The binder covers a mixed surface on a DUF1569 domain-containing protein from Acidobacteriota. Helical turns rich in leucine and isoleucine lie beside loops bearing prolines and phenylalanines, and a lysine and an arginine give this hydrophobic patch a positive edge.

Target sequence: MKSLFNPADRESLSHRLAALEPDAQRQWGKMDPAQMLKHCSIALGDLLGDRSVKQAFLGKLITPLIRGQIFGEKPFRRNSPTDPIYVVSDLQDFEAERTRLATLIDRVVQRGAAKTEGRVHPFFGRLSGDQWGRLIYKHFDHHLRQFGV

The starting design is a 71-residue minibinder that makes most of its contacts through helix 1, supported by helix 2.

Starting sequence: QTRAEIANEVQIYKQLVINHVADKLDDLLDGSAAGRAEKKRLMKIARKIIKKIFDGFFDAMVAAEEARQAQ

All structures and outcomes here are computed predictions, untested by experiment. Every swap is in the binder, in helix 1 unless noted. Each mutant is built from and compared with the running best, initially the starting design.

## Mutant 1

Binder Asn8 touches target Pro84, Ile12 touches target Pro81, Asp83 and Phe123, and Asn19 meets target Arg77 and Asn79. Would weaker binding be expected with Asn8 to His, Ile12 to Val and Asn19 to Asp?

Result: Yes, weaker binding is predicted, and the starting design stays. His8 keeps its contact, but Val12 no longer reaches target Asp83, and Asp19 loses a hydrogen bond to target Asn79. Either loss could loosen the hold on this loop.

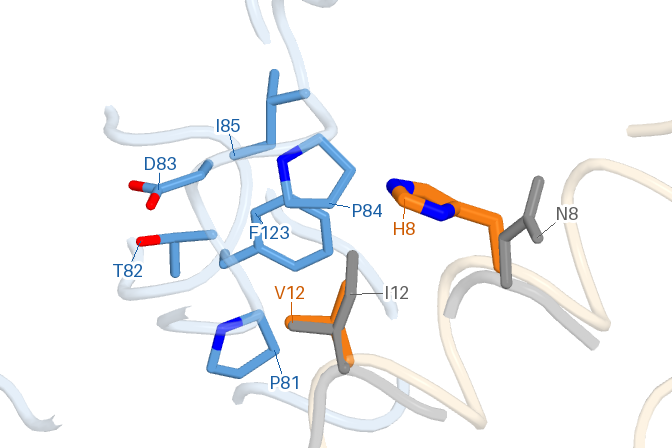
Ile12 to Val and Asn8 to His near target Pro81, Pro84 and Phe123, with old side chains gray, new ones orange and target residues blue. Dashes in these pictures mark polar contacts in a single prediction; only those that persist from model to model count as bonds in the text.

## Mutant 2

Binder Gln15 touches target Pro81, Leu16 nestles among target Ile66, Pro81 and Phe124, and Asp27 pairs with target Lys74. How would binding shift with Gln15 to Lys, Leu16 to Glu and Asp27 to Ala?

Result: It would likely weaken greatly, so the swaps are dropped. No reliable bound arrangement emerges. Placing a charge in a hydrophobic site and removing a salt bridge are both plausible causes.

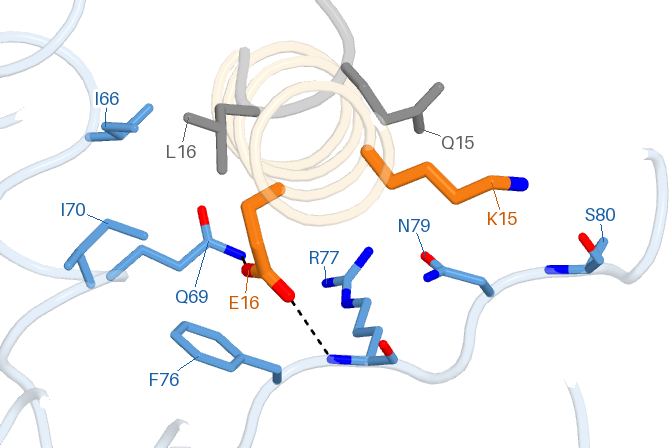
Leu16 to Glu and Gln15 to Lys near target Ile66, Ile70 and Asn79.

## Mutant 3

Binder Asn8 touches target Pro84, while binder Ala7 and Lys14 make no lasting contact. Can Ala7 to Lys, Asn8 to Thr and Lys14 to Glu be regarded as beneficial?

Result: No, they are predicted to be inconsequential and are not kept. Thr8 still meets target Pro84, and the other two stay off the interface, probably explaining why their new charges are tolerated.

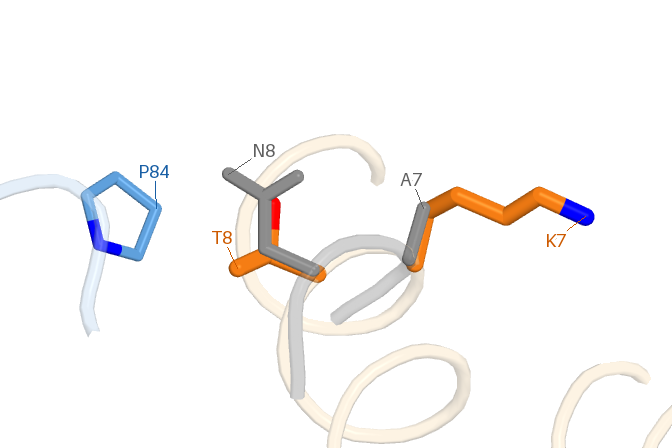
Asn8 to Thr and Ala7 to Lys with target Pro84.

## Mutant 4

Binder Asn8 and Ile12 lie along the target's proline-bearing loop. Binder Tyr13 sits against target Ala56, Leu58 and Ile62 and hydrogen-bonds to the backbone of target Gly59 and Phe123. Is binding enhanced by Asn8 to Gly, Ile12 to Phe and Tyr13 to Phe?

Result: Yes, predicted binding is enhanced, and this becomes the running best. Both new rings reach target Phe124, Phe12 adds target Thr82, and Gly8 only grazes target Pro84. Broader aromatic packing may outweigh the hydrogen bonds lost with the tyrosine hydroxyl.

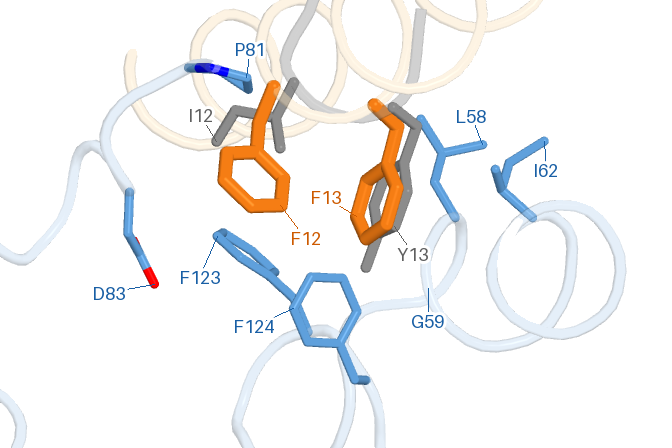
Tyr13 to Phe and Ile12 to Phe near target Leu58, Pro81, Phe123 and Phe124.

## Mutant 5

Binder Glu9 hydrogen-bonds to the backbone of target Phe57 and Leu58, and Gln15 touches target Pro81. The binder's own Phe57, in helix 2, covers target Leu58 and Leu61. Would you expect Glu9 to His, Gln15 to Asp and Phe57 to Leu to destabilise the complex?

Result: Yes, it is likely destabilised, and mutant 4 stays. Asp15 keeps its contact, but His9 turns to target Asp83 and Phe123, and Leu57 retains only target Leu61. Binder Phe12 and Phe13 also lose target Phe124. Lost backbone bonds and thinner packing may both contribute.

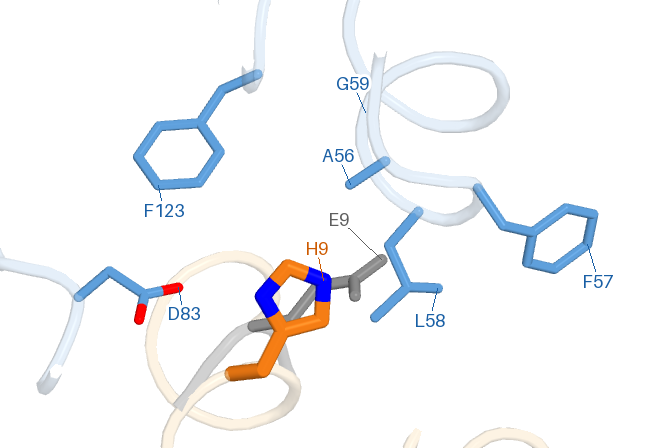
Glu9 to His near target Phe57, Leu58, Asp83 and Phe123.

## Mutant 6

Binder Gln15 touches target Pro81, Leu16 fits among target Ile66, Ile70, Pro81 and Phe124, and Asn19 hydrogen-bonds to target Asn79. Would weaker binding be expected with Gln15 to Leu, Leu16 to Phe and Asn19 to Glu?

Result: Yes, weaker binding is expected, so none is kept. Leu15 still meets target Pro81, Phe16 gains target Phe76 but loses Ile70, and Glu19 forfeits the hydrogen bond. That loss, or a poorer fit of the bulkier ring, could be responsible.

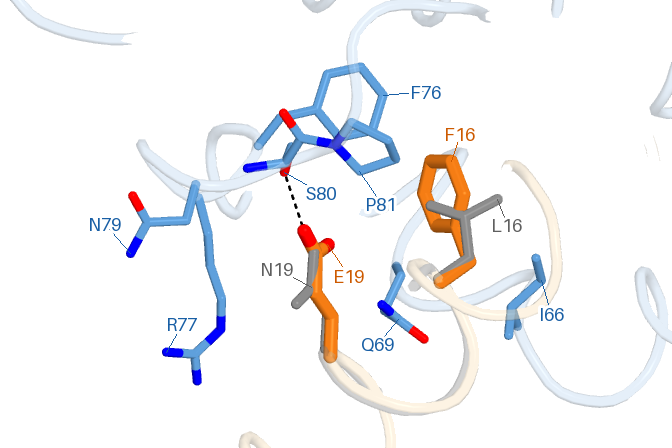
Leu16 to Phe and Asn19 to Glu near target Ile66, Phe76, Arg77 and Asn79.

## Mutant 7

Binder Val10 touches target Leu58, and Phe13 sits among target Leu58, Ile62, Phe123 and Phe124. Binder Lys39, in helix 2, lies near the similarly charged target Arg77. How would binding shift with Val10 to Met, Phe13 to His and Lys39 to Glu?

Result: It would likely weaken sharply, and mutant 4 stays. The binder cannot be placed with certainty. Although the charge reversal looks attractive, polar histidine may suit the hydrophobic site poorly, or methionine may crowd it.

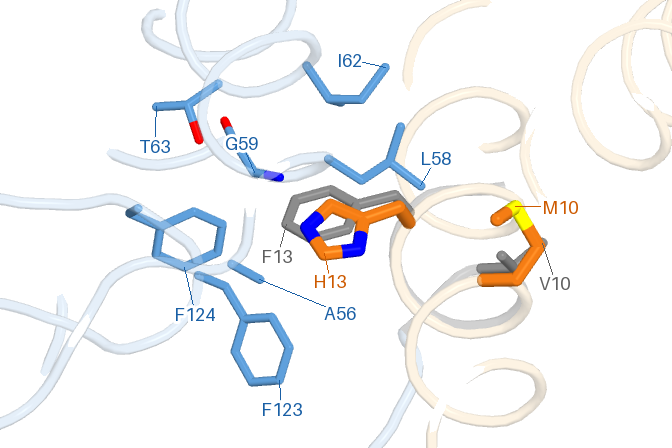
Phe13 to His and Val10 to Met near target Leu58, Ile62 and Phe123.

## Mutant 8

Binder Phe12 spans target Pro81 through Asp83, Phe123 and Phe124. Asn19 meets target Arg77 and Asn79, and binder Phe57 covers target Leu58 and Leu61 from helix 2. Can Phe12 to Arg, Asn19 to Phe and Phe57 to Arg be regarded as beneficial?

Result: No, they are predicted to be highly detrimental and are discarded. No dependable complex is modelled, plausibly because two hydrophobic contacts become charged while a hydrogen-bonding side chain disappears.

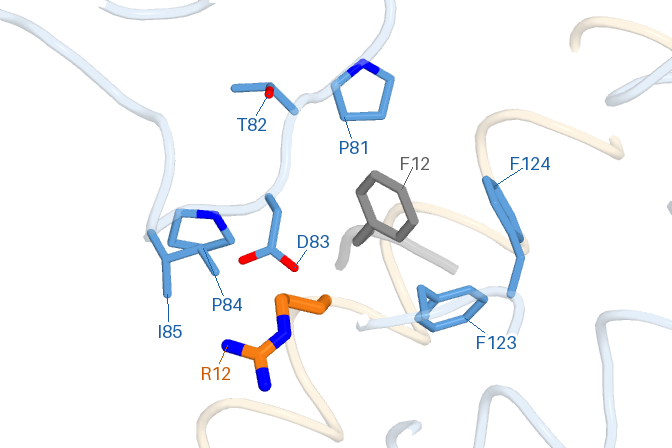
Phe12 to Arg near target Pro81, Asp83, Phe123 and Phe124.

## Mutant 9

Binder His20 touches target Leu65 and Ile66, the Ala22 backbone hydrogen-bonds to target Arg77, and Asp23 forms salt bridges with target Lys74 and Arg77. Is binding enhanced by His20 to Asn, Ala22 to Glu and Asp23 to Asn?

Result: Yes, modelled binding is enhanced, making this the running best. Asn20 keeps target Ile66, Glu22 forms a salt bridge with target Arg77, and Asn23 hydrogen-bonds to target Gln69 and Arg77. Binder Asp27 regains a salt bridge to target Lys74, lost in mutant 4. The relocated negative charge may match the positive edge better.

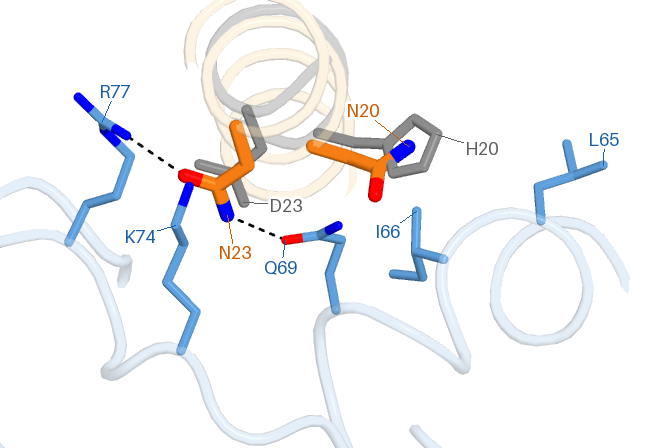
Asp23 to Asn and His20 to Asn near target Ile66, Gln69, Lys74 and Arg77.

## Mutant 10

Binder Gln15 touches target Pro81. In helix 2, Lys39 remains near target Arg77, and binder Phe58 makes no lasting contact. Would you expect Gln15 to Gly, Lys39 to Tyr and Phe58 to Tyr to destabilise the complex?

Result: No, it is likely stabilised, and all three swaps join the running best. Gly15 and Tyr39 hardly brush the target, and Tyr58 has no consistent partner there. Binder Asn20 and Glu22 gain hydrogen bonds to target Gln69 and Asn79, respectively. These bonds and relief of charge repulsion could explain the gain.

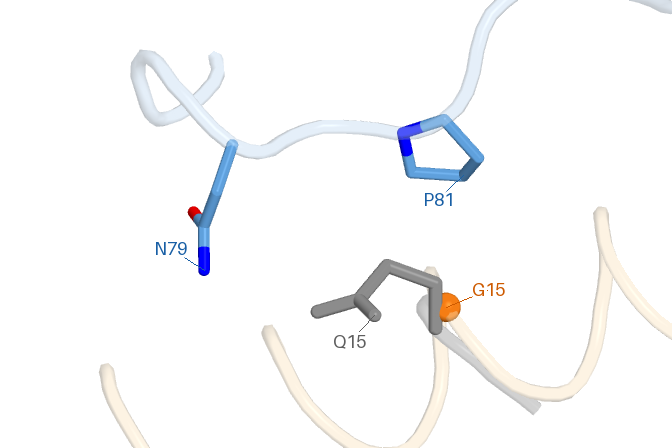
Gln15 to Gly near target Asn79 and Pro81.

## Mutant 11

Binder Glu9 holds the target backbone, Phe12 covers target Pro81 through Pro84, Phe123 and Phe124, and Asn19 hydrogen-bonds to target Asn79 and Ser80. Would weaker binding be expected with Glu9 to Met, Phe12 to Trp and Asn19 to Pro?

Result: Yes, much weaker binding is predicted, and mutant 10 stays. The binder finds no clear placement. Two hydrogen-bonding side chains are gone, proline may distort the helix, and tryptophan may be too large.

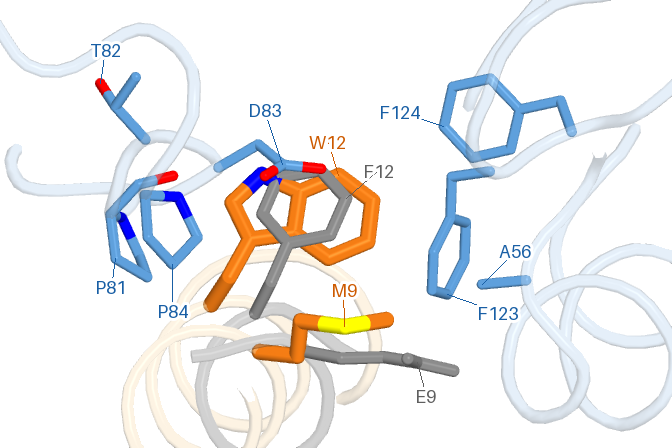
Phe12 to Trp and Glu9 to Met near target Ala56, Pro81 and Phe123.

## Mutant 12

Binder Glu9 and Val10 both meet target Leu58, while Phe12 lies between the target's proline-bearing loop and phenylalanine pair. How would binding shift with Glu9 to Ile, Val10 to Phe and Phe12 to Asp?

Result: It would likely weaken greatly, so the swaps are dropped. The new contacts are uncertain, but isoleucine cannot replace glutamate's hydrogen bonds, and aspartate would probably sacrifice ring packing while repelling target Asp83.

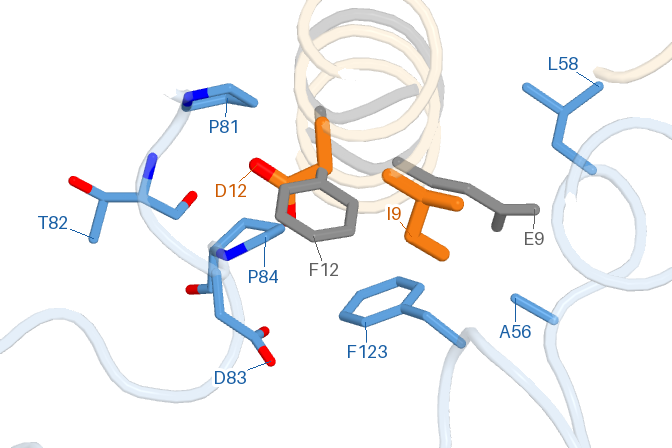
Phe12 to Asp and Glu9 to Ile, laid onto the earlier design's pose, near target Leu58, Asp83 and Phe123.

## Mutant 13

Binder Glu9 bonds to the target backbone, Glu22 engages target Arg77 and Asn79, and binder Phe57 covers target Leu58 and Leu61 from helix 2. Can Glu9 to Tyr, Glu22 to Asp and Phe57 to Tyr be regarded as beneficial?

Result: No, they are predicted to be very detrimental and are not kept. No convincing complex emerges. Tyr9 may fit poorly against the backbone, Asp22 may fall short of its partners, and Tyr57 may push a hydroxyl against the leucines.

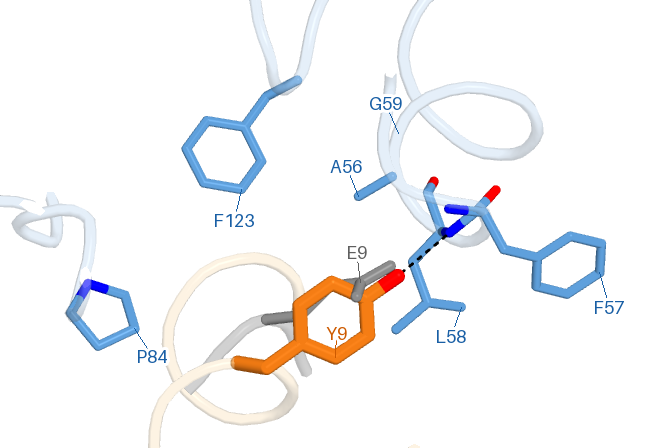
Glu9 to Tyr near target Ala56, Phe57 and Leu58.

## Mutant 14

Binder Gly8 grazes target Pro84, Phe13 reaches from target Leu58 to Phe124, and Tyr39 in helix 2 skims target Arg77. Is binding enhanced by Gly8 to Ala, Phe13 to Tyr and Tyr39 to Lys?

Result: No, predicted binding is greatly diminished, and mutant 10 stays. Ala8 rests on target Pro84, and Tyr13 recovers its backbone hydrogen bonds but loses target Phe124. Lys39 again approaches target Arg77, and binder Glu22 loses its bond to target Asn79. Renewed repulsion and poorer aromatic packing may outweigh the recovered bonds.

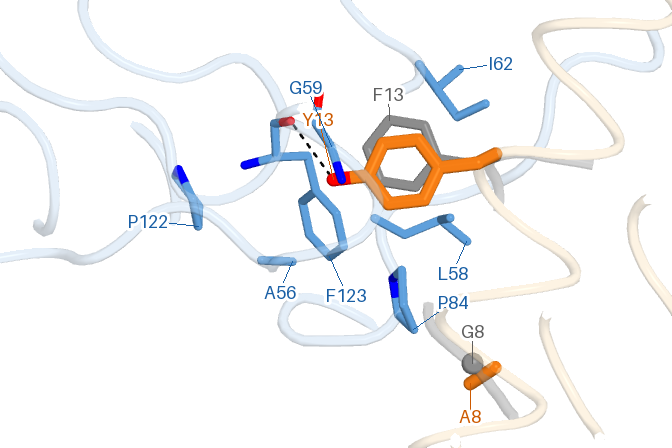
Phe13 to Tyr and Gly8 to Ala near target Gly59, Pro84 and Phe123.

## Mutant 15

Binder Glu9 holds the target backbone, while binder Phe12 and Leu16 share target Pro81 and Phe124. Would you expect Glu9 to Met, Phe12 to Arg and Leu16 to Ala to destabilise the complex?

Result: Yes, it is likely destabilised severely, so none is kept. The bound arrangement is unresolved, probably because the swaps together remove hydrogen bonds, put charge among hydrophobic residues and leave a cavity.

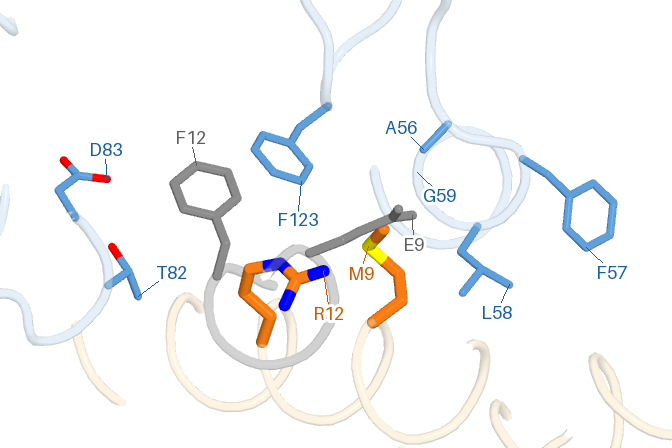
Phe12 to Arg and Glu9 to Met near target Leu58, Asp83 and Phe123.

## Mutant 16

Binder Phe13 and Leu16 both touch target Phe124, with Leu16 also against target Ile66 and Ile70. Binder Gly15 grazes target Pro81. Would weaker binding be expected with Phe13 to Tyr, Gly15 to Phe and Leu16 to Tyr?

Result: Yes, far weaker binding is expected, and the swaps are dropped. Phe15 spreads over target Asn79 through Pro81, but neither tyrosine touches target Phe124. Binder Val10, Phe12 and Asn19 also lose contacts, suggesting that added bulk and hydroxyls disturb the seating of the helix.

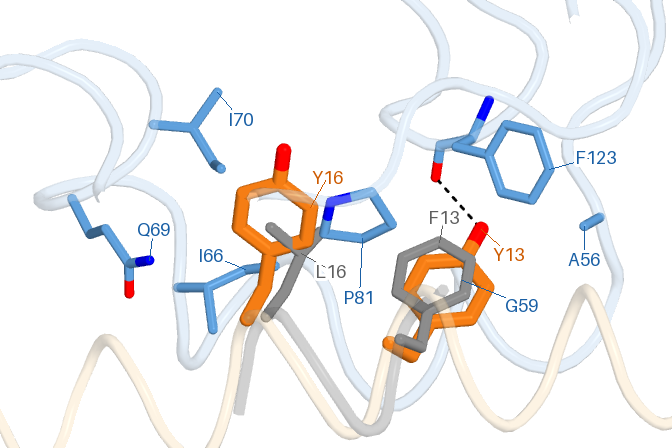
Phe13 to Tyr and Leu16 to Tyr near target Ile66, Ile70, Pro81 and Phe123.

## What this target wants

Mutant 10 is the overall best and is predicted to bind far better than the start, with a confidently modelled interface. It combines the swaps of mutants 4, 9 and 10.

Final sequence: QTRAEIAGEVQFFKGLVINNVENKLDDLLDGSAAGRAEYKRLMKIARKIIKKIFDGFYDAMVAAEEARQAQ

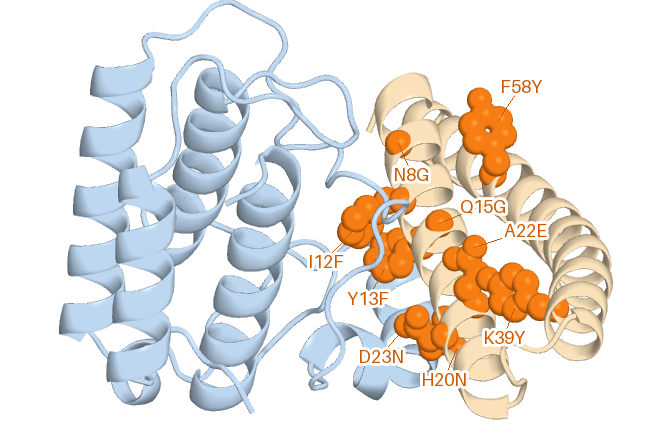
The final complex, with the target pale blue, the binder pale orange and side chains that differ from the start as orange spheres.

Because swaps came in groups, single-position preferences are inferences. The predictions favor a hydrophobic centre of binder Phe12, Phe13 and Leu16 around target Phe124 and its neighbours. On one side, binder Glu9 bonds to the target backbone, while binder Val10, Phe54, Phe57 and Met61 cover target Leu58.

On the other side, they favor hydrogen-bonding amides at binder positions 19, 20 and 23, and acids at 22, 26 and 27 facing target Arg77 and Lys74. Glycine suffices at binder positions 8 and 15.

They disfavor replacing binder Glu9 or Asn19, putting charge or polar groups in the hydrophobic centre or at binder position 57, resizing binder Leu16, and placing positive charge beside target Arg77.